# Editing a minibinder against a DUF262 domain-containing protein

The target is a DUF262 domain-containing protein from Paenibacillus, and the sequence used may be just one domain of it.

Target sequence: MSIVDIKTVSLTNFSKVYTQLGIDYSNSLQIVDDYGTEDEQSIYVGTLLYNLEADKDFTFTTTTVGENSSLMVMDGVKRINAILRFLDGQITVGGKKVTEFKEEYLNKVTVLFTIIGADERGLNNEKS

Starting minibinder, 63 residues: QSPRSLRYIPFPDGDRTIFIRVERSGDSLRFEADLEDLTRRERRRVIRLIKRLARFFFRFYDF

Structure prediction before any mutation:
């Protein structure tokens, strides 16, 4: 029996929810600075903010090495980095920083997190 | 506080029907299915279906 957890996540909660997944960031195979140019990142986030058919699906899978379980990003590494950089104020979209967008608006922009092989520590282990 | 409503969704896939159990808790949906005997291609199809179901449930939340 396999478990698939899916959660809708607002942009205002994106960083918190992503951090709570506990992705193994010690991966030496993925360097944040190699996730595309700033223009490419700004374009993607722009498509997301303005509902222009952005890819809103982010997929994570459970992997087990020995007795330890961890989450890996199966799809969306570049897009996650672009969103995080925008939310942290490192890039702009249409010349605007994140602080120039109303929080009310950012709350309405949502994405989907999919966790394949979730255990009791998955999204459903959080207090709803 | 308990997960809201349980659904069993039959999904025909080739020679078999895959039953998908779904529970909703607020902003989260948990899907359970027997995926272990599926090929990689079949598993991808079921995962795509699950994502489509999730978008439908989140938009309309009809259980």
């Amino acid at each position: 029996m396999s478990i698939v957890d899916i959660k809708t996540v607002s942009l205002t909660n994106f960083s918190k929810v992503y951090t709570q997944l506990g992705i193994d960031y010690s991966n030496s195979l993925q360097i944040v600075d190699d996730y595309g140019t700033e223009d490419e990142q700004s374009i993607y986030v722009g498509t997301l903010l303005y509902n222009l058919e952005a890819d809103k699906d982010f997929t994570f899978t459970t992997t087990t090495v020995g007795e330890n379980s961890s989450l890996m990003v199966m799809d969306g590494v570049k897009r996650i980095n672009a969103i995080l950089r925008f939310l942290d104020g490192q890039i702009t979209v249409g010349g605007k920083k994140v602080t120039e967008f109303k929080e009310e608006y950012l709350n309405k922009v949502t994405v989907l997190f999919t966790i394949i092989g979730a255990d009791e520590r998955g999204l459903n282990n959080e207090k709803s | 506080q308990s997960p809201r409503s349980l659904r069993y969704i039959p999904f025909p896939d080739g020679d078999r029907t895959i039953f998908i159990r779904v529970e909703r808790s607020g902003d989260s949906l948990r899907f359970e299915a027997d995926l272990e005997d599926l090929t990689r291609r079949e598993r991808r199809r079921v995962i795509r279906l699950i994502k489509r179901l999730a978008r439908f449930f989140f938009r309309f939340y009809d259980f």

All structures and binding effects described here are inferred by computation, not observed in experiments.

## The site

The binder's third strand lies along the target's N-terminal strand. Binder D27, L29, F31 and A33 form backbone hydrogen bonds with target T8, I6, V4 and S2, respectively. On one face of this shared sheet, binder R30 forms a salt bridge with target D5. On the other, the binder's helix covers target V4, I6 and L112 and reaches the polar D57 and T59.

Each variant is built on the working design, the best so far, and compared with it.

## S28->V, F31->L and E32->L

All three edits lie in the binder's pairing strand. S28 grazes target I6, K7, L123 and N124. F31 pairs with target V4 and packs against I6, while E32 rests on M1 and I3.

The variant ranks far worse. The strand slips by two residues, so binder L31 pairs with target I6 and L29 with T8. Binder R30 ends up beside the like-charged target K7. The original side chains may help set the strand's register, which backbone bonds alone specify poorly.

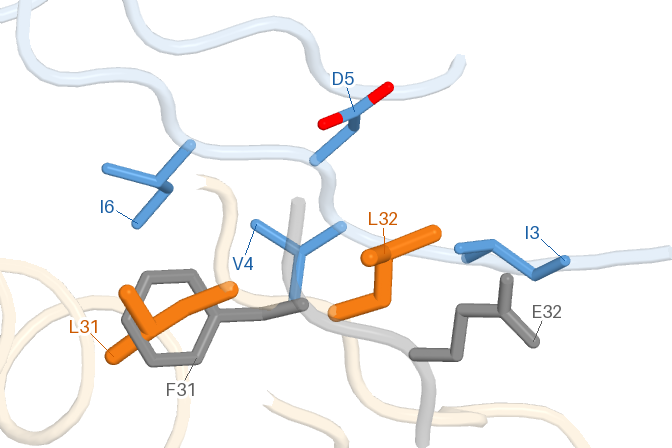
F31->L and E32->L near target I3, V4, D5 and I6, with the old binder laid onto the new pose; old side chains are gray, new ones orange and target residues blue. Dashes in these pictures mark polar contacts in a single prediction; a bond that most other predictions lack is treated as absent in the text.

## L29->N, R30->N and K51->D

In the binder's strand, L29 pairs with target I6, and R30 bridges to D5 and bonds to the D119 backbone. In the helix, K51 hydrogen-bonds to target T59 and leans on T114.

This is a much poorer predicted binder, with no reliable placement on the target. Asparagine is a weak strand former, and two positive charges disappear near an acidic surface. Either could contribute.

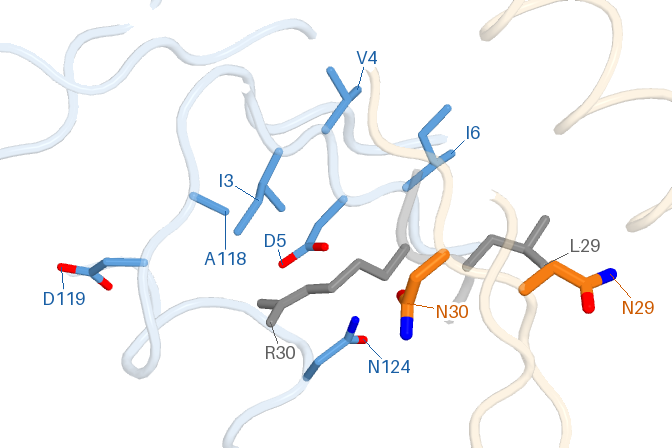
R30->N and L29->N laid onto the earlier pose, near target I3, D5, I6 and D119.

## D27->E, K51->Y and R55->Y

Binder D27, in the loop before the strand, pairs with target T8. On the helix, K51 bonds to target T59, while R55 bridges to D57 and packs on L112.

The modelled interface deteriorates sharply, leaving the binding position uncertain. Tyrosine cannot form the salt bridge, and two rigid rings may fit badly where flexible chains lay.

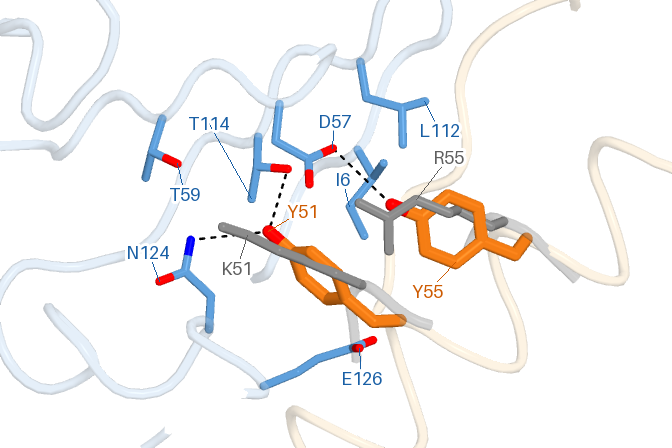
K51->Y and R55->Y with target D57, T59, L112 and T114.

## S28->T, K51->R and F58->A

Binder S28 has only glancing contacts, and K51 reaches target T59 and T114. F58, on the helix, lies across target I6, K7, T8 and L112.

The variant ranks far worse and finds no convincing pose. The first two edits are conservative, so losing the broad aromatic surface of F58 is the likeliest cause, although it is not tested alone.

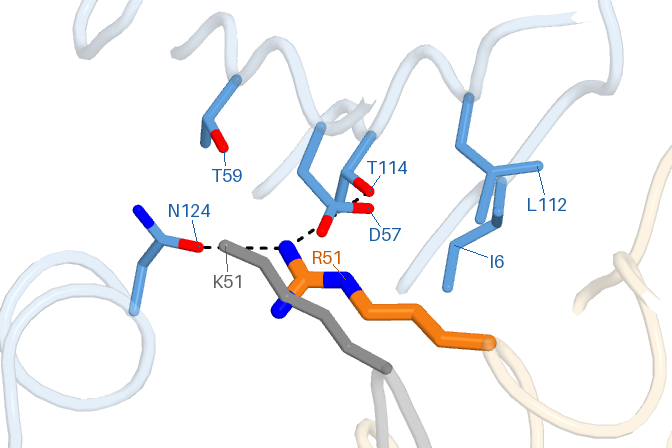
K51->R among target I6, D57, T59 and T114.

## E32->K, E36->R and A54->N

Binder E32 packs on target M1 and I3, and E36, in the following loop, hydrogen-bonds to M1 and S2. The small helix residue A54 sits against target I6.

A far poorer predicted binder results, and the model cannot settle on a complex. Two charges are reversed near the target's N-terminus, and a larger, polar group is aimed at an isoleucine. Any of these could be costly.

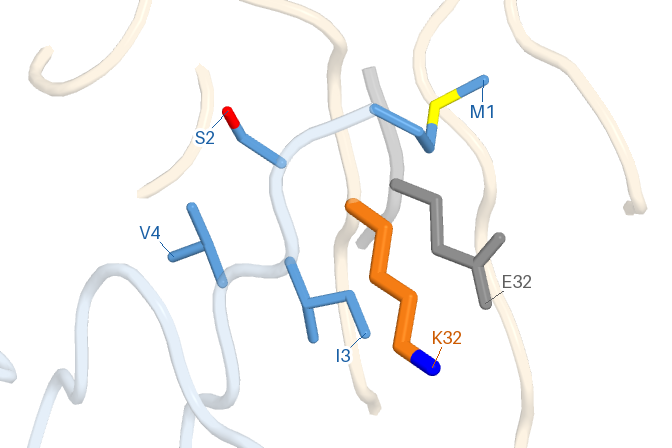
E32->K laid onto the earlier pose, beside target M1, S2, I3 and V4.

## K51->R, R55->E and F58->Y

These edits run along one face of the binder's helix. K51 bonds to target T59, R55 bridges to D57, and F58 covers the patch around I6 and L112.

The ranking is far worse, with no dependable pose. Glutamate would be expected to repel target D57, and the tyrosine hydroxyl may be hard to accommodate in a largely nonpolar patch.

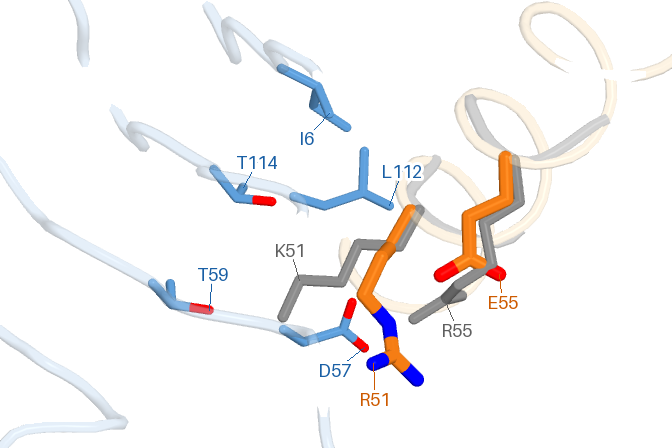
K51->R and R55->E laid onto the earlier pose, near target D57, T59 and L112.

## S28->R, R30->H and L35->F

In the binder's strand, S28 brushes target I6 and K7, and R30 bridges to D5. Loop residue L35 packs on target S2.

The modelled interface deteriorates greatly, and the binder's placement becomes unclear. Histidine is shorter than arginine and mostly neutral, so it probably cannot maintain the salt bridge. The new arginine may also bring positive charge near target K7.

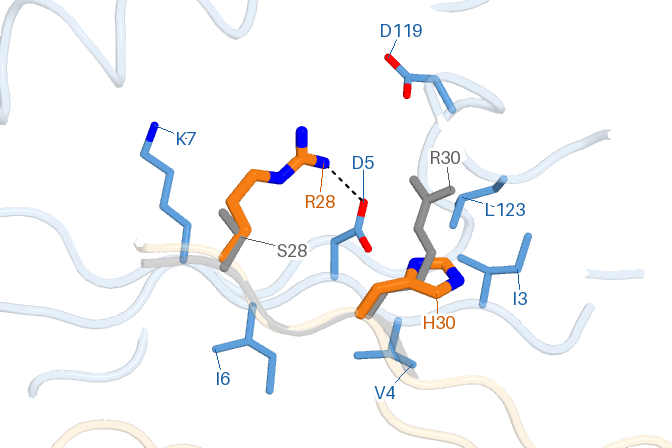
R30->H and S28->R with target I3, D5, K7 and D119.

## L6->T, I47->L and K51->R

Binder L6, in the first strand, has no lasting contact with the target. On the helix, I47 packs on target I116, and K51 touches T59 and T114.

This variant is a better predicted binder and becomes the working design. Binder L47 now packs on target V4 and L123, and R43 and R44 also meet L123. R51 keeps the bond to T59, though it lies near the positive target K127, and binder E36 loses its bond to the M1 backbone.

The new helix packing may explain the gain, but no single edit can be credited. Since K51->R is tolerated here, its companions probably caused the earlier losses that included it.

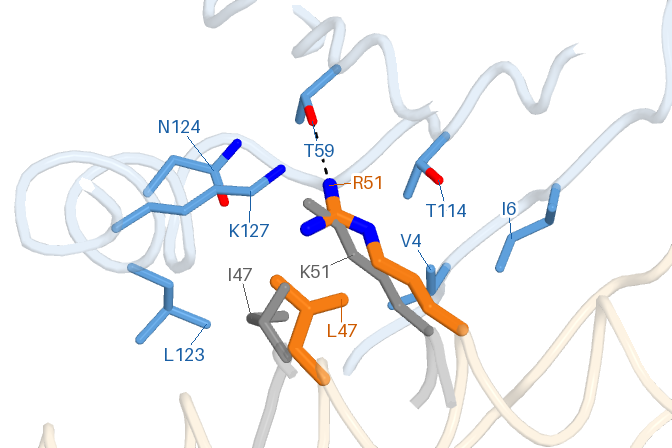
K51->R and I47->L among target V4, T59, L123 and K127.

## T17->I, S28->T and I50->Y

Binder T17, in the second strand, makes no steady target contact. S28 skims target I6 and K7, and helix residue I50 packs on V4.

The modelled interface improves, and all three edits carry forward. Binder T28 packs on target D5 and hydrogen-bonds to K7. Y50 retains the V4 contact, while L47 loses its packing there. Threonine favors strands while keeping a hydroxyl, which plausibly suits this position, though the other edits may share in the gain.

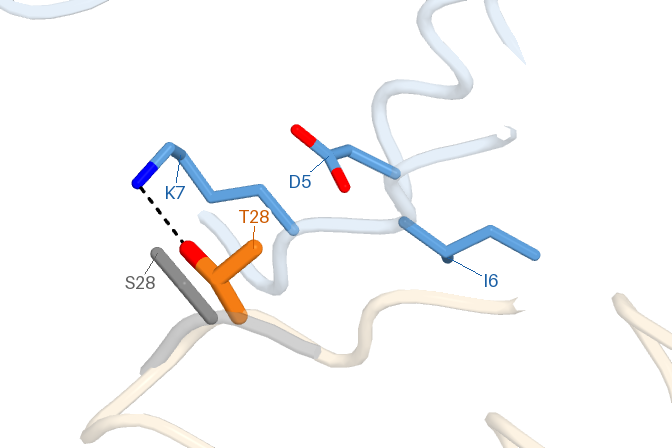
S28->T beside target D5, I6 and K7.

## L29->D, R40->Y and L47->I

Binder L29 pairs with target I6. In the helix, R40 has no persistent contact, and L47 now only grazes target V4, T114 and I116.

The variant ranks far worse and lacks a trustworthy pose. Isoleucine at 47 was compatible with the starting pose, so suspicion falls more on aspartate, a poor strand former. Even a residue that binds through its backbone needs a side chain that supports the fold.

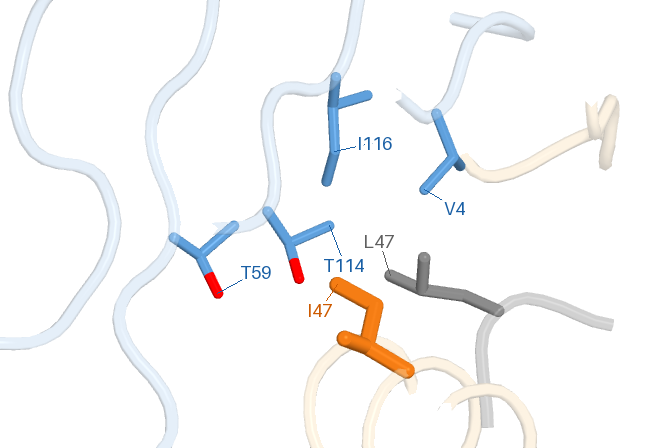
L47->I with target V4, T114 and I116.

## R30->Q, E32->D and F58->Y

Binder R30 bridges to target D5, and both it and E32 pack on I3. F58 covers target I6, K7, T8 and L112.

The result is a much poorer predicted binder whose position is unresolved. Loss of the salt bridge, a strand-weakening aspartate and the added hydroxyl at 58 are all possible causes.

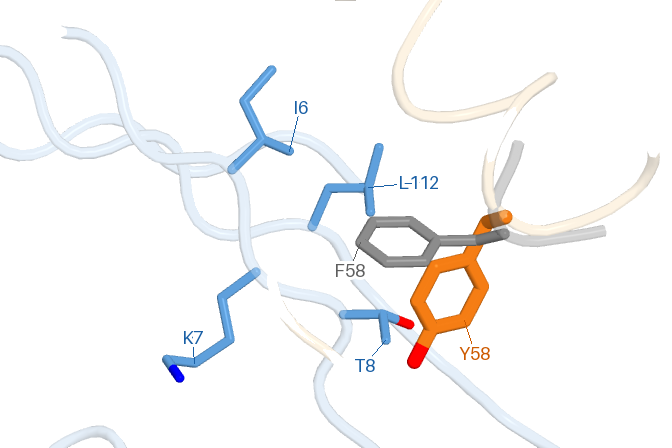
F58->Y laid onto the earlier pose, against target I6, K7, T8 and L112.

## D27->Q, D34->I and F58->E

Binder D27 pairs with target T8, while D34, in the loop at the strand's other end, hardly reaches M1. F58 packs on the patch around target I6 and L112.

The modelled interface deteriorates severely, and no clear pose emerges. Burying a carboxylate against isoleucine and leucine would be expensive, making F58->E the leading suspect.

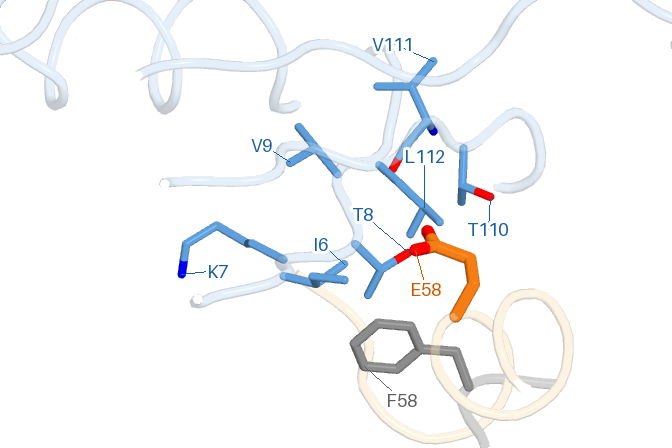
F58->E near target I6, K7, T8 and L112.

## R30->Q, E32->V and A33->L

Along the binder's strand, R30 bridges to target D5, E32 packs on I3, and A33 pairs with S2.

This variant ranks worse, though it keeps a defined pose. Binder Q30 hydrogen-bonds to target D5, V32 touches M1, and L33 adds packing on V4. Meanwhile, binder Y50 loses V4 and L35 loses S2. The leucine may displace its neighbors, and a neutral hydrogen bond may not fully replace the salt bridge. R30->Q evidently need not abolish the pose.

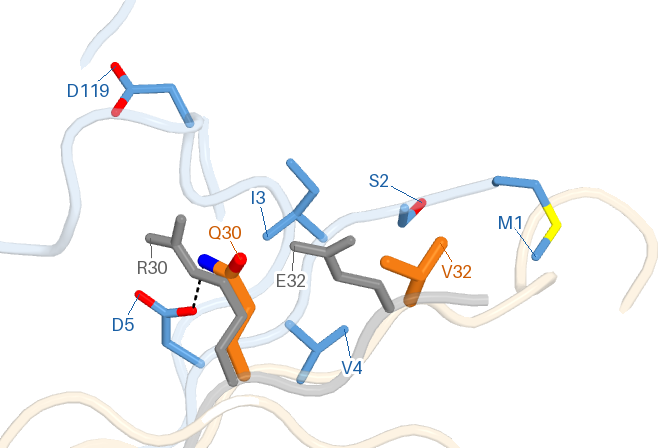
R30->Q and E32->V with target M1, I3 and D5.

## R30->E, R40->A and R51->L

Binder R30 bridges to target D5, R51 bonds to T59, and R40 makes no steady contact.

The variant is a far poorer predicted binder and cannot be placed with confidence. Glutamate would face the like charge of target D5, and leucine cannot offer T59 a side-chain hydrogen bond.

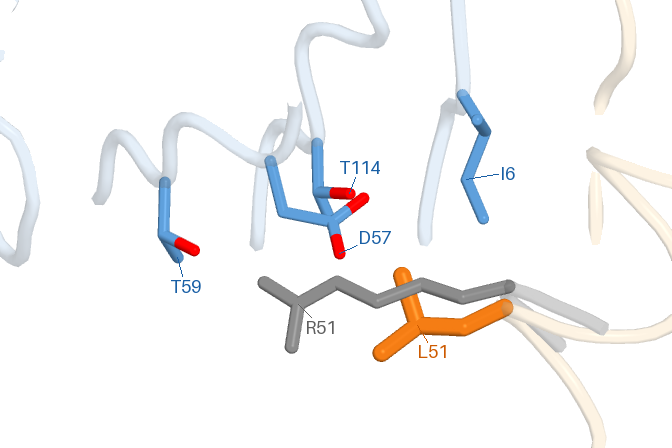
R51->L laid onto the earlier pose, near target D57, T59 and T114.

## L35->W, R43->L and Y50->H

Binder L35 packs on target S2. On the helix, R43 brushes target E120 and Y50 packs on V4.

The ranking is far worse, yet the contacts change little. Binder W35 still meets target S2, H50 still meets V4, and L47 regains V4, while L43 has no steady partner. The contacts do not explain so large a drop.

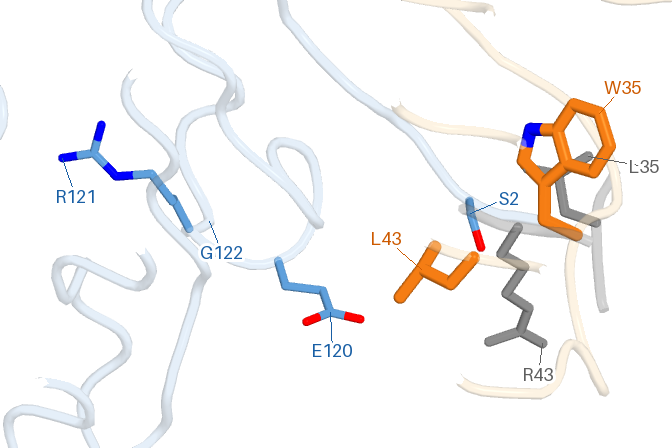
L35->W and R43->L near target S2, E120, R121 and G122.

## E32->M, A33->Q and R43->L

Binder E32 packs on target I3, A33 pairs with S2, and R43 lightly touches E120.

The modelled interface deteriorates. Binder M32 packs on target M1 and I3, Q33 keeps the backbone pairing, and T28 and R30 gain contacts with L123. L43 again has no steady partner. The cause is unclear, but added contacts do not guarantee a better rank.

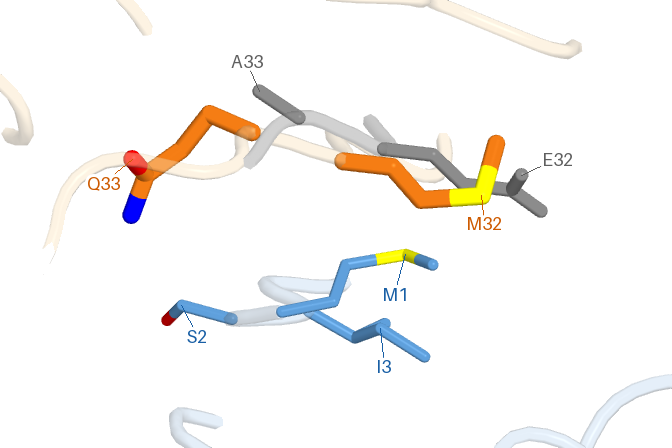
E32->M and A33->Q beside target M1, S2 and I3.

## The resulting design

The best design comes from the variant with T17->I, S28->T and I50->Y, and also carries L6->T, I47->L and K51->R. It ranks far better than the start, and its interface is predicted with confidence.

Final sequence: QSPRSTRYIPFPDGDRIIFIRVERSGDTLRFEADLEDLTRRERRRVLRLYRRLARFFFRFYDF

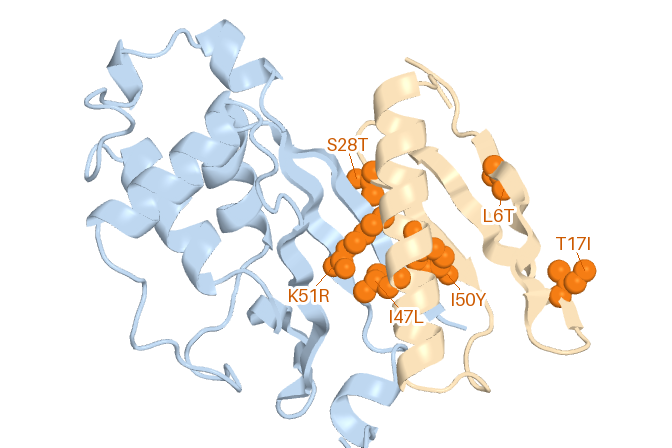
The final complex, with the target pale blue, the binder pale orange and the side chains that differ from the start as orange spheres.

## What this target wants

The predictions favor a strand paired with target S2 to T8 through binder positions 27, 29, 31 and 33. The best design uses strand-friendly T28, L29 and F31, keeps A33 small, and places R30 opposite target D5.

On the helix, they favor a large side chain such as Y50 over target V4, a small A54 against I6, and F58 across I6 and L112. Long, positive side chains suit the polar rim, with R51 at target T59 and R55 at D57.

Variants rank worse when they put acids opposite target D5 or D57, place aspartate or asparagine in the pairing strand, enlarge binder A33 or replace F58. Because every variant combines edits, these are patterns in the predictions rather than isolated effects.